Student: Which surface of the target, a GNAT family N-acetyltransferase, does this 64-residue minibinder cover?

The target sequence is: MLTRPDPFALPGRRRPDPSPAAVAALVECRKAKAAADLAEPEVAEMPGEPAVTAAGGEVRFVVRPRSLDDWRRWTQALGVHDAQGRAIGGALVARFTYRGVRARLVGEGVPALLGEALARGAR

The starting binder is: DEDVEFDFPYNMSDEKALEMAEENKEMAKKASGKKKRQYIQNMGMLAYLFPKVKGDIIEMYRQI

In silico complex, binder last:
Amino acid sequence: MLTRPDPFALPGRRRPDPSPAAVAALVECRKAKAAADLAEPEVAEMPGEPAVTAAGGEVRFVVRPRSLDDWRRWTQALGVHDAQGRAIGGALVARFTYRGVRARLVGEGVPALLGEALARGAR
Amino acid sequence: DEDVEFDFPYNMSDEKALEMAEENKEMAKKASGKKKRQYIQNMGMLAYLFPKVKGDIIEMYRQI
């Protein structure tokens, strides 16, 4: 049987081998997705309407706790200690490791809860 | 047009936390509206993360 080159092949049909960096990035993304899939049912009953996603090789737990008690439940459940954090756009963001994967806990509204708690303590 | 950003390294000392809380107190005294609330929220976060100096930070809030 005769085979012929396709003269109308699209220029992007070549598939070069991915670089080692691209392969490593894909592995990290797959790990994060697997970890997020495992996490979703484990945290489904936690307060704050949690959204668990995987992006860029990282698992993200986005929550809106209604109280600092709810926030402490989150930090205790995920083993988030006083790690690096920042307040951006009204959220407290803490980084940690979840099931061997880079992770973040994003507490929307937590800075406001903490400011209110400070004011109450000063009364 | 921008929120007051606040970053705190995880290995910050209690002494540094007090310095940052004092800075935020002085800024809160001068600010109004949204910026004042953000400085106060920063102090609240420091009190949460550094419980040994929480009482000192509460006292700083009373001076605002």
């Amino acid at each position: 049987m005769l085979t012929r080159p396709d003269p109308f092949a699209l220029p992007g049909r070549r598939r070069p081998d991915p670089s080692p960096a691209a392969v490593a990035a894909l592995v990290e993304c797959r790990k994060a997705k697997a970890a997020a899939d495992l996490a979703e049912p484990e945290v489904a009953e936690m307060p704050g309407e949690p959204a668990v996603t995987a992006a860029g090789g990282e698992v993200r737990f986005v929550v809106r706790p209604r109280s600092l008690d709810d926030w402490r439940r989150w930090t205790q459940a995920l083993g988030v200690h006083d790690a690096q954090g920042r307040a951006i756009g009204g959220a407290l963001v803490a980084r940690f490791t979840y099931r061997g994967v880079r992770a973040r806990l994003v507490g929307e509204g937590v800075p406001a809860l903490l400011g209110e708690a400070l004011a109450r303590g000063a009364r | 047009d921008e929120d007051v950003e606040f970053d705190f390294p995880y290995n910050m000392s209690d002494e540094k936390a007090l310095e940052m809380a004092e800075e935020n107190k002085e800024m809160a005294k001068k600010a109004s509206g949204k910026k004042k609330r953000q400085y106060i929220q920063n102090m609240g976060m420091l009190a949460y993360l550094f419980p040994k100096v929480k009482g000192d930070i509460i006292e700083m809030y009373r001076q605002i």

Tutor: It covers the target's strand from Gln84 to Ile88, the loop before it, and a helical face from Pro111 to Ala122. A binder strand pairs with the target strand, while two binder helices meet that face. All structures and binding effects here come from computation, not measurement. Each round makes swaps in the template, meaning the best design so far. Any residue we number above 64 belongs to the target, and the rest to the binder.

Student: What happens with p.Met45Glu + p.Arg62Lys?

Tutor: The pair is predicted to be strongly damaging. The binder's helical Met45 rests against target Ala87, Pro111 and Leu114, whereas glutamate meets Leu92 and Leu114. Lys62 still touches Ala122 but lacks arginine's hydrogen bonds to the backbone of Gly121 and Ala122. Both the lost bonds and a charge among leucines could be costly.

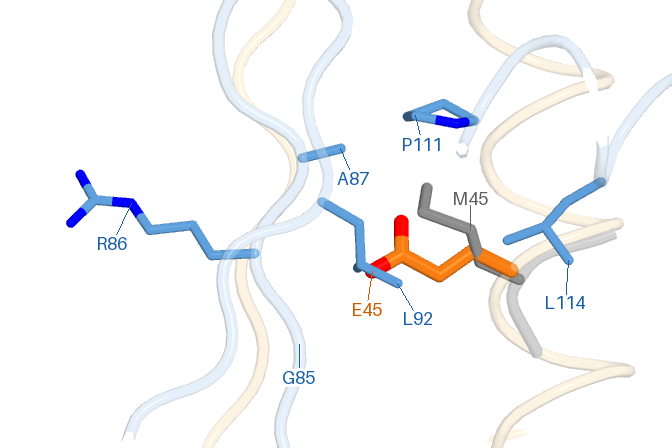
The p.Met45Glu swap is shown near target Ala87, Leu92, Pro111 and Leu114, with the old side chain gray, the new one orange and target residues blue. Dashes in these pictures mark polar contacts in a single prediction; a bond that most other predictions lack is treated as absent in the text.

Student: And p.Gly44Pro + p.Tyr48Arg, in the binder's second helix?

Tutor: That comes out far behind in the prediction. Gly44 originally grazes Leu114 and Leu118, while Tyr48 lies against Leu114 and hydrogen-bonds to Trp71. The variant cannot be placed reliably. Proline may distort the helix, and arginine may suit this nonpolar patch poorly.

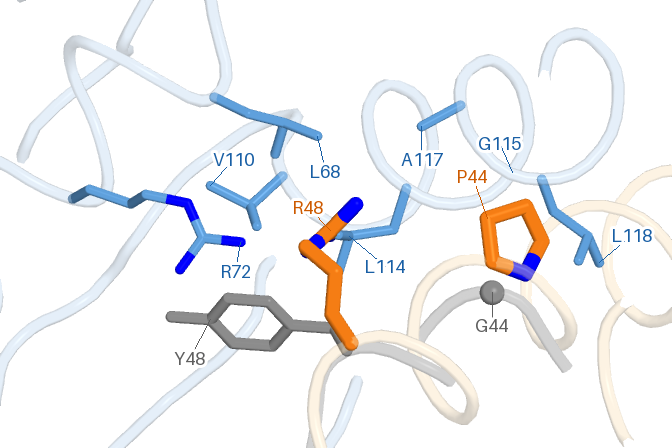
The p.Gly44Pro + p.Tyr48Arg variant is laid onto the earlier pose, near target Arg72, Leu114 and Leu118.

Student: What about p.Tyr10Phe + p.Gln41Glu?

Tutor: This round is predicted to be highly advantageous, and both swaps enter the template. In a binder loop, Tyr10 lies against Asp82, Ala83 and Gln84. Phe10 instead contacts Val80, Ala83, Gly85 and Ala94, with a backbone hydrogen bond to Ala83. Shedding the hydroxyl plausibly lets the ring settle into a less polar spot. Binder Phe8 also gains a backbone hydrogen bond to Gln84, and Met45 reaches Leu92. Glu41 keeps glutamine's contacts with Pro111 and Ala112, though this round cannot separate the two contributions.

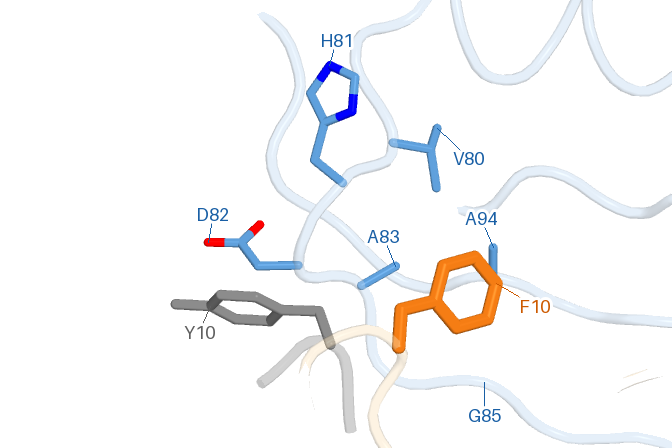
The p.Tyr10Phe swap appears near target Val80, Ala83, Gly85 and Ala94, with the old binder laid onto the new pose.

Student: How does p.Phe8Tyr + p.Ile57Trp fare?

Tutor: It is predicted to be severely deleterious. The template's Phe8 pairs with Gly85 and leans on Leu92, while Ile57 only brushes Leu118. No trustworthy arrangement emerges for the variant, so a hydroxyl beside leucine and an oversized tryptophan are only possible causes.

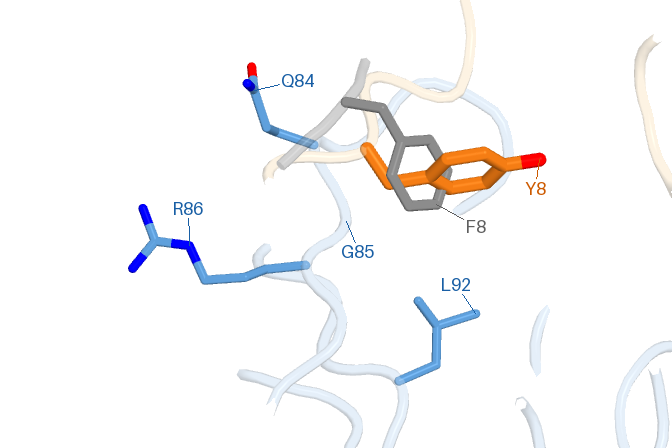
The p.Phe8Tyr swap is drawn with target Gln84, Gly85, Arg86 and Leu92.

Student: What does p.Phe6Glu + p.Arg62Trp do?

Tutor: The prediction puts it far behind. In the template, Phe6 makes a backbone hydrogen bond with Ala87, and Arg62 bonds to the backbone of Ala122. The variant's position is uncertain, but the swaps may disturb both ends of the interface.

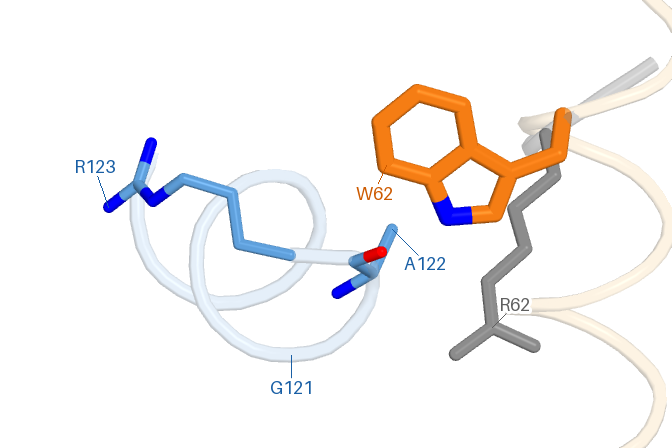
The p.Arg62Trp swap is laid onto the earlier pose beside target Gly121, Ala122 and Arg123.

Student: And p.Phe6Gln + p.Phe10Ala?

Tutor: Together they are predicted to be very damaging. Gln6 loses the backbone bond to Ala87, and Ala10 merely skims Ala83 and Gln84. Binder Phe8 also loses its Gln84 bond and Leu92 contact. A methyl group probably cannot fill the space of a ring, although either swap could loosen the strand.

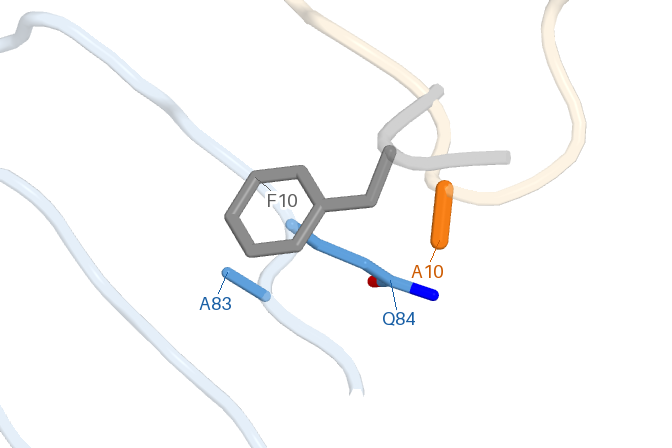
The p.Phe10Ala swap appears by target Ala83 and Gln84, with the old binder laid onto the new pose.

Student: What of p.Ile58Val + p.Arg62Met, in the binder's third helix?

Tutor: They come out well behind in the prediction, by a large margin. Ile58 touches Gly121 and Ala122, whereas the smaller valine touches Leu118 and Ala122. Met62 stays against Ala122, but its side chain cannot donate arginine's hydrogen bond. The salt bridge from binder Glu5 to Arg86 disappears too, so lost polar contacts may be responsible.

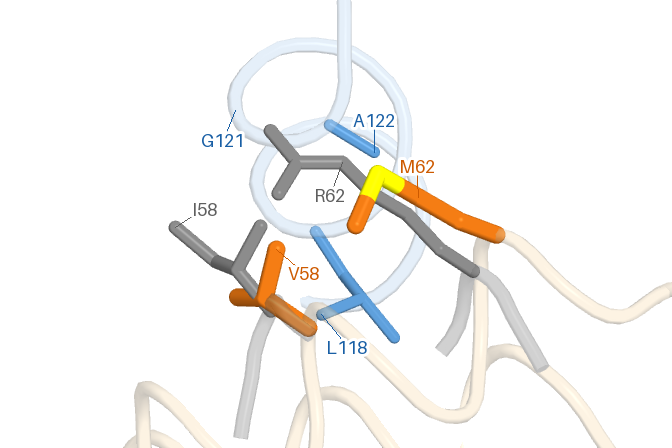
The p.Ile58Val + p.Arg62Met swaps are shown with target Leu118, Gly121 and Ala122.

Student: How about p.Glu5Gln + p.Arg62Pro?

Tutor: That is predicted to be deleterious. Gln5 trades the Arg86 salt bridge and Ile88 contact for packing and a backbone bond at Ala87. Pro62 has no lasting hold on the target, and binder Phe8 and Phe10 lose their bonds to Gln84 and Ala83. The contacts don't explain why the setback is milder than the previous one.

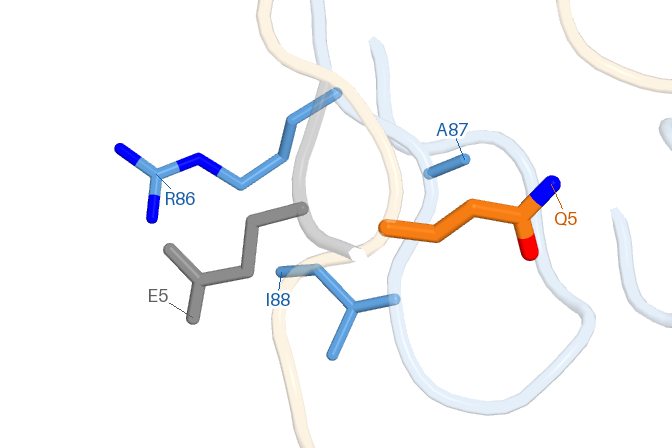
The p.Glu5Gln swap is drawn beside target Arg86, Ala87 and Ile88.

Student: What follows from p.Phe8Thr + p.Glu41Tyr?

Tutor: A strongly damaging effect is predicted. Tyr41 keeps the contacts with Pro111 and Ala112, but Thr8 hardly reaches Gln84 and Gly85, and binder Phe10 loses Val80 and Ala83. Threonine generally suits strands, so the trouble may be the missing ring against Leu92.

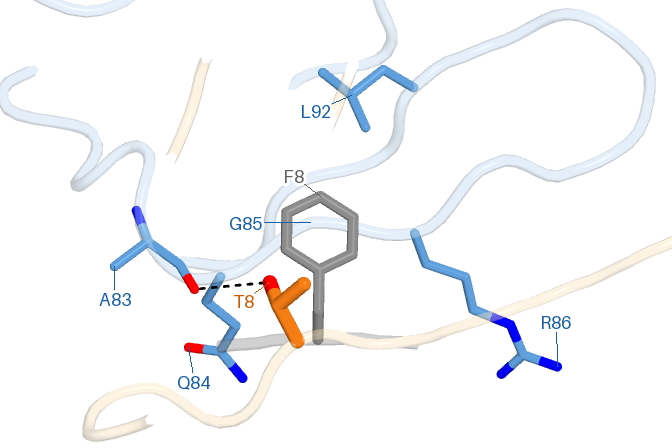
The p.Phe8Thr swap is shown with target Gln84, Gly85 and Leu92.

Student: And p.Asn11Ser + p.Tyr61Trp?

Tutor: This pair comes out behind in the prediction. Ser11 gains a hydrogen bond to Asp82, which asparagine only grazes, and Trp61 covers Leu118, Ala119 and Ala122 as tyrosine does. These contacts leave the decline unexplained; an extra hydrogen bond need not improve a design.

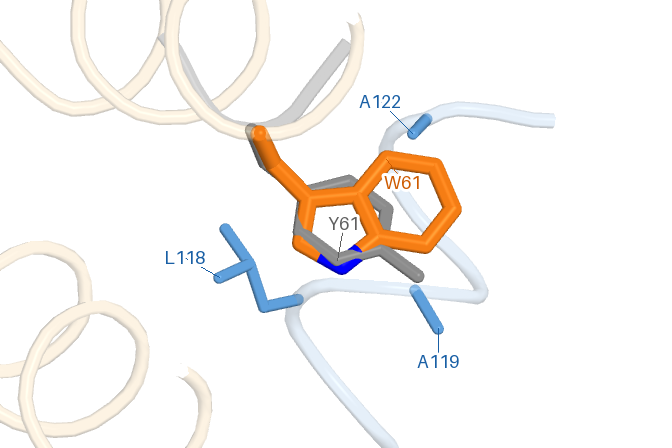
The p.Tyr61Trp swap appears against target Leu118, Ala119 and Ala122.

Student: What happens with p.Glu5Asp + p.Met45Ile?

Tutor: It is predicted to be beneficial and becomes the template. The shorter Asp5 retains the Arg86 salt bridge and Ile88 contact. Ile45 keeps Leu92, Pro111 and Leu114 but gives up Ala87, against which binder Phe6 now rests. Asp7 loses its salt bridge to Arg86, and Phe10 its Val80 contact. Less flexible side chains of similar chemistry may fit at lower cost, but neither swap earns the credit alone.

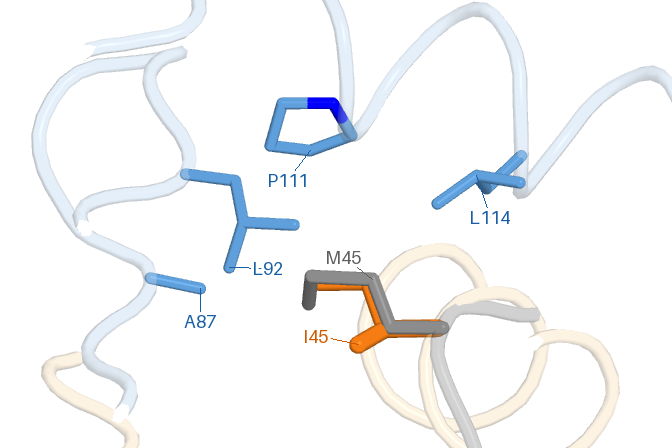
The p.Met45Ile swap is drawn among target Ala87, Leu92, Pro111 and Leu114.

Student: Where does p.Met43Trp + p.Arg62Leu land?

Tutor: Far behind the new template in the prediction. Met43 has only a glancing contact with Leu118, while Arg62 bonds to the Ala122 backbone. Leucine's side chain cannot replace that bond, and tryptophan adds bulk, but without a dependable model of the complex the cause stays uncertain.

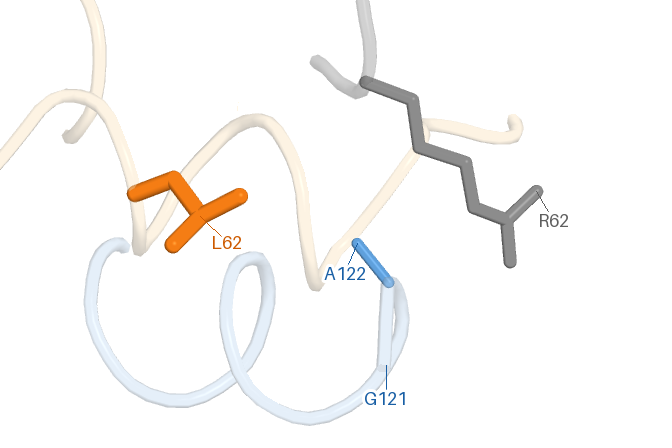
The p.Arg62Leu swap is laid onto the earlier pose near target Gly121 and Ala122.

Student: And p.Phe6Glu + p.Phe8Val, both in the binder's strand?

Tutor: They are predicted to be highly deleterious. The phenylalanines pair with Ala87 and Gly85, but neither replacement keeps a stable contact. The binder shifts, bringing its Tyr48 onto Leu92 and Leu49 onto Ala83. This suggests that backbone pairing depends on the side chains supporting it.

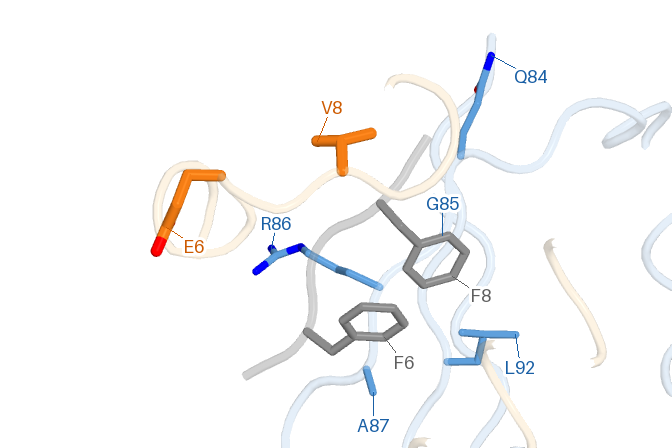
The p.Phe6Glu + p.Phe8Val swaps are shown with target Gly85, Arg86, Ala87 and Leu92.

Student: What about p.Val4Ile + p.Tyr61Phe?

Tutor: That round is predicted to be neutral, so the template stays. Ile4, like valine, only brushes Ile88 and Gly89. Phe61 preserves the packing against Leu118, Ala119 and Ala122, suggesting that tyrosine's hydroxyl is dispensable here.

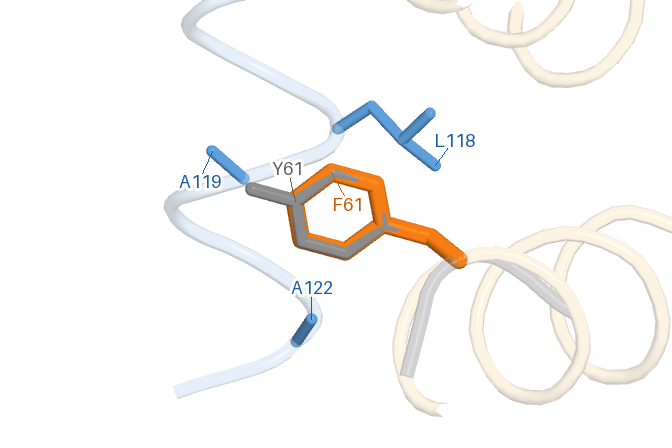
The p.Tyr61Phe swap appears beside target Leu118, Ala119 and Ala122.

Student: How does p.Asp7Arg + p.Glu41Gln compare?

Tutor: It is predicted to be tolerated, about level with the template, and is not kept. Arg7 still lies against target Arg86 despite their like charges, although binder Phe8 loses its Gln84 bond. Gln41 retains Pro111 and Ala112. Restoring this glutamine with so little effect hints that Phe10 drives the earlier large gain.

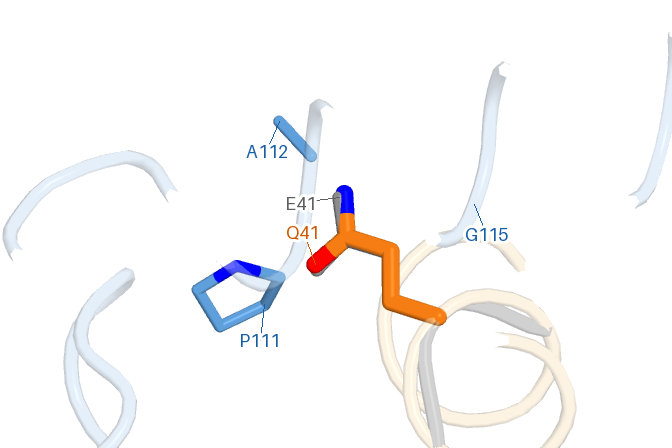
The p.Glu41Gln swap is drawn with target Pro111, Ala112 and Gly115.

Student: And p.Phe6Asp + p.Asp7Lys?

Tutor: Those swaps are predicted to be severely damaging. Asp6 loses Ala87 and scarcely meets Arg86, Lys7 has no persistent contact, and binder Asp5 loses its salt bridge. Aspartate is a poor strand former and lacks a nonpolar surface, which may undo the pairing.

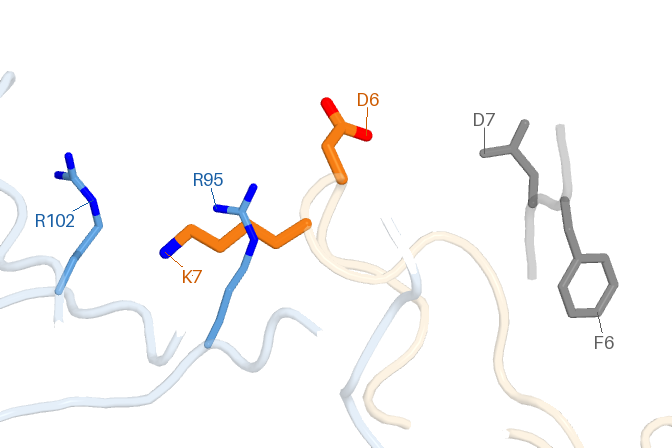
The p.Phe6Asp + p.Asp7Lys swaps appear with target Arg95 and Arg102, with the old binder laid onto the new pose.

Student: What does p.Asp3Asn + p.Asp7Arg give?

Tutor: It comes out level in the prediction, leaving the template unchanged. Either residue at position 3 just skims Ile88 and Gly89. Arg7 again rests against Arg86, and Phe8 again loses its Gln84 bond. This template apparently needs no negative charge at position 7.

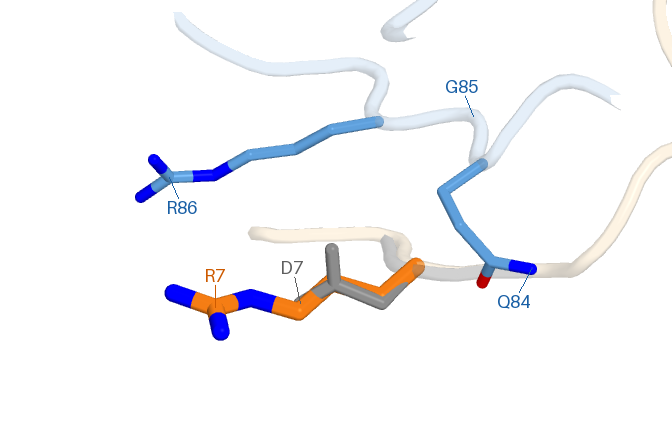
The p.Asp7Arg swap is shown near target Gln84, Gly85 and Arg86.

Student: What about p.Phe6Asp + p.Glu41Asn?

Tutor: The prediction places it far behind. Asp6 loses the hold on Ala87, and binder Phe8 loses its bonds to Gln84 and Gly85. The shorter Asn41 keeps Pro111 but not Ala112. With Asp7 untouched this time, suspicion falls more heavily on the loss of Phe6.

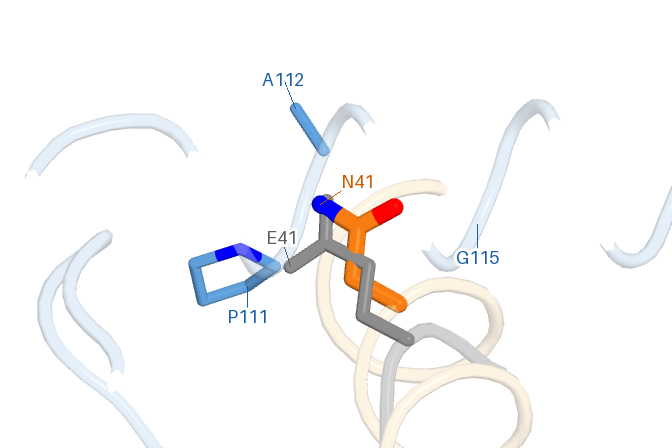
The p.Glu41Asn swap is drawn beside target Pro111, Ala112 and Gly115.

Student: And p.Phe8Gln + p.Pro9Tyr?

Tutor: The combination is predicted to be strongly deleterious. In the template, Phe8 grips the target strand and Pro9 lightly touches it. Neither replacement stays in contact, and binder Phe6 lets go of Ala87. Removing the Phe8 ring may release the strand, though proline's rigidity could matter too.

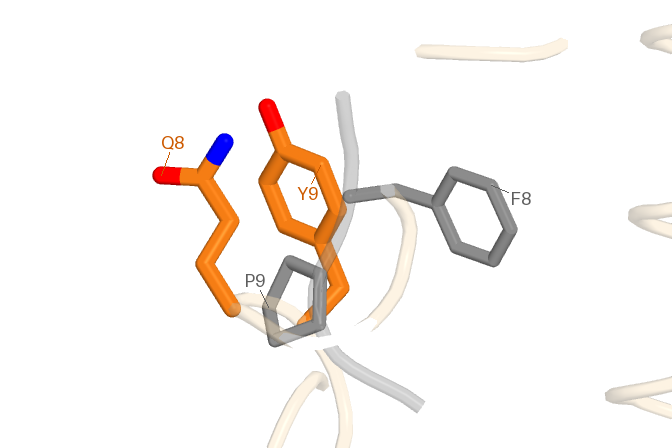
The p.Phe8Gln + p.Pro9Tyr swaps are shown with the old binder laid onto the new pose and no target residue near enough to draw.

Student: Which design is best overall?

Tutor: The template carrying p.Glu5Asp + p.Tyr10Phe + p.Gln41Glu + p.Met45Ile. It comes out far ahead of the start in the prediction, with a confidently modelled interface.

Its sequence is: DEDVDFDFPFNMSDEKALEMAEENKEMAKKASGKKKRQYIENMGILAYLFPKVKGDIIEMYRQI

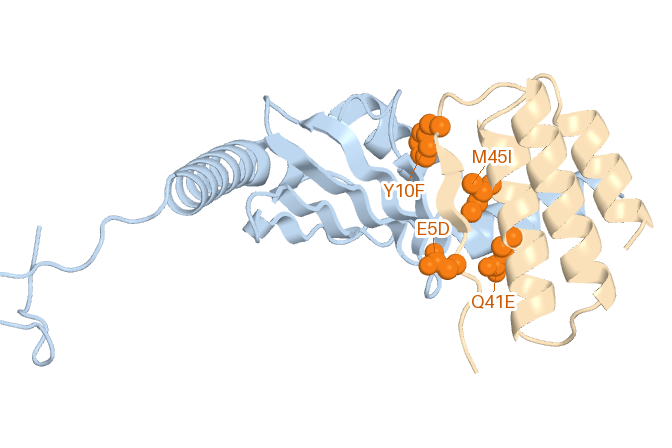
The whole final complex shows the target in pale blue and the binder in pale orange, with side chains that differ from the start as orange spheres.

Student: So what does this target want from a binder?

Tutor: The predictions favor phenylalanines at binder positions 6, 8 and 10, supporting backbone pairing with target Ala87, Gly85 and Ala83, and an acidic residue at 5 facing Arg86. They favor nonpolar Ile45 against Leu92, Pro111 and Leu114, with Tyr48 beside Trp71, Arg72 and Leu114. Toward target Ala122, they favor Ile58, tyrosine or phenylalanine at 61, and Arg62 bonding to the backbone. Positions 3, 4 and 7 appear more forgiving, and 41 accepts glutamate or glutamine.

Because the swaps come in pairs, individual preferences remain inferences. Still, the predictions argue against small or polar replacements for those phenylalanines, charge at 45 or 48, proline within the helices, and giving up Arg62.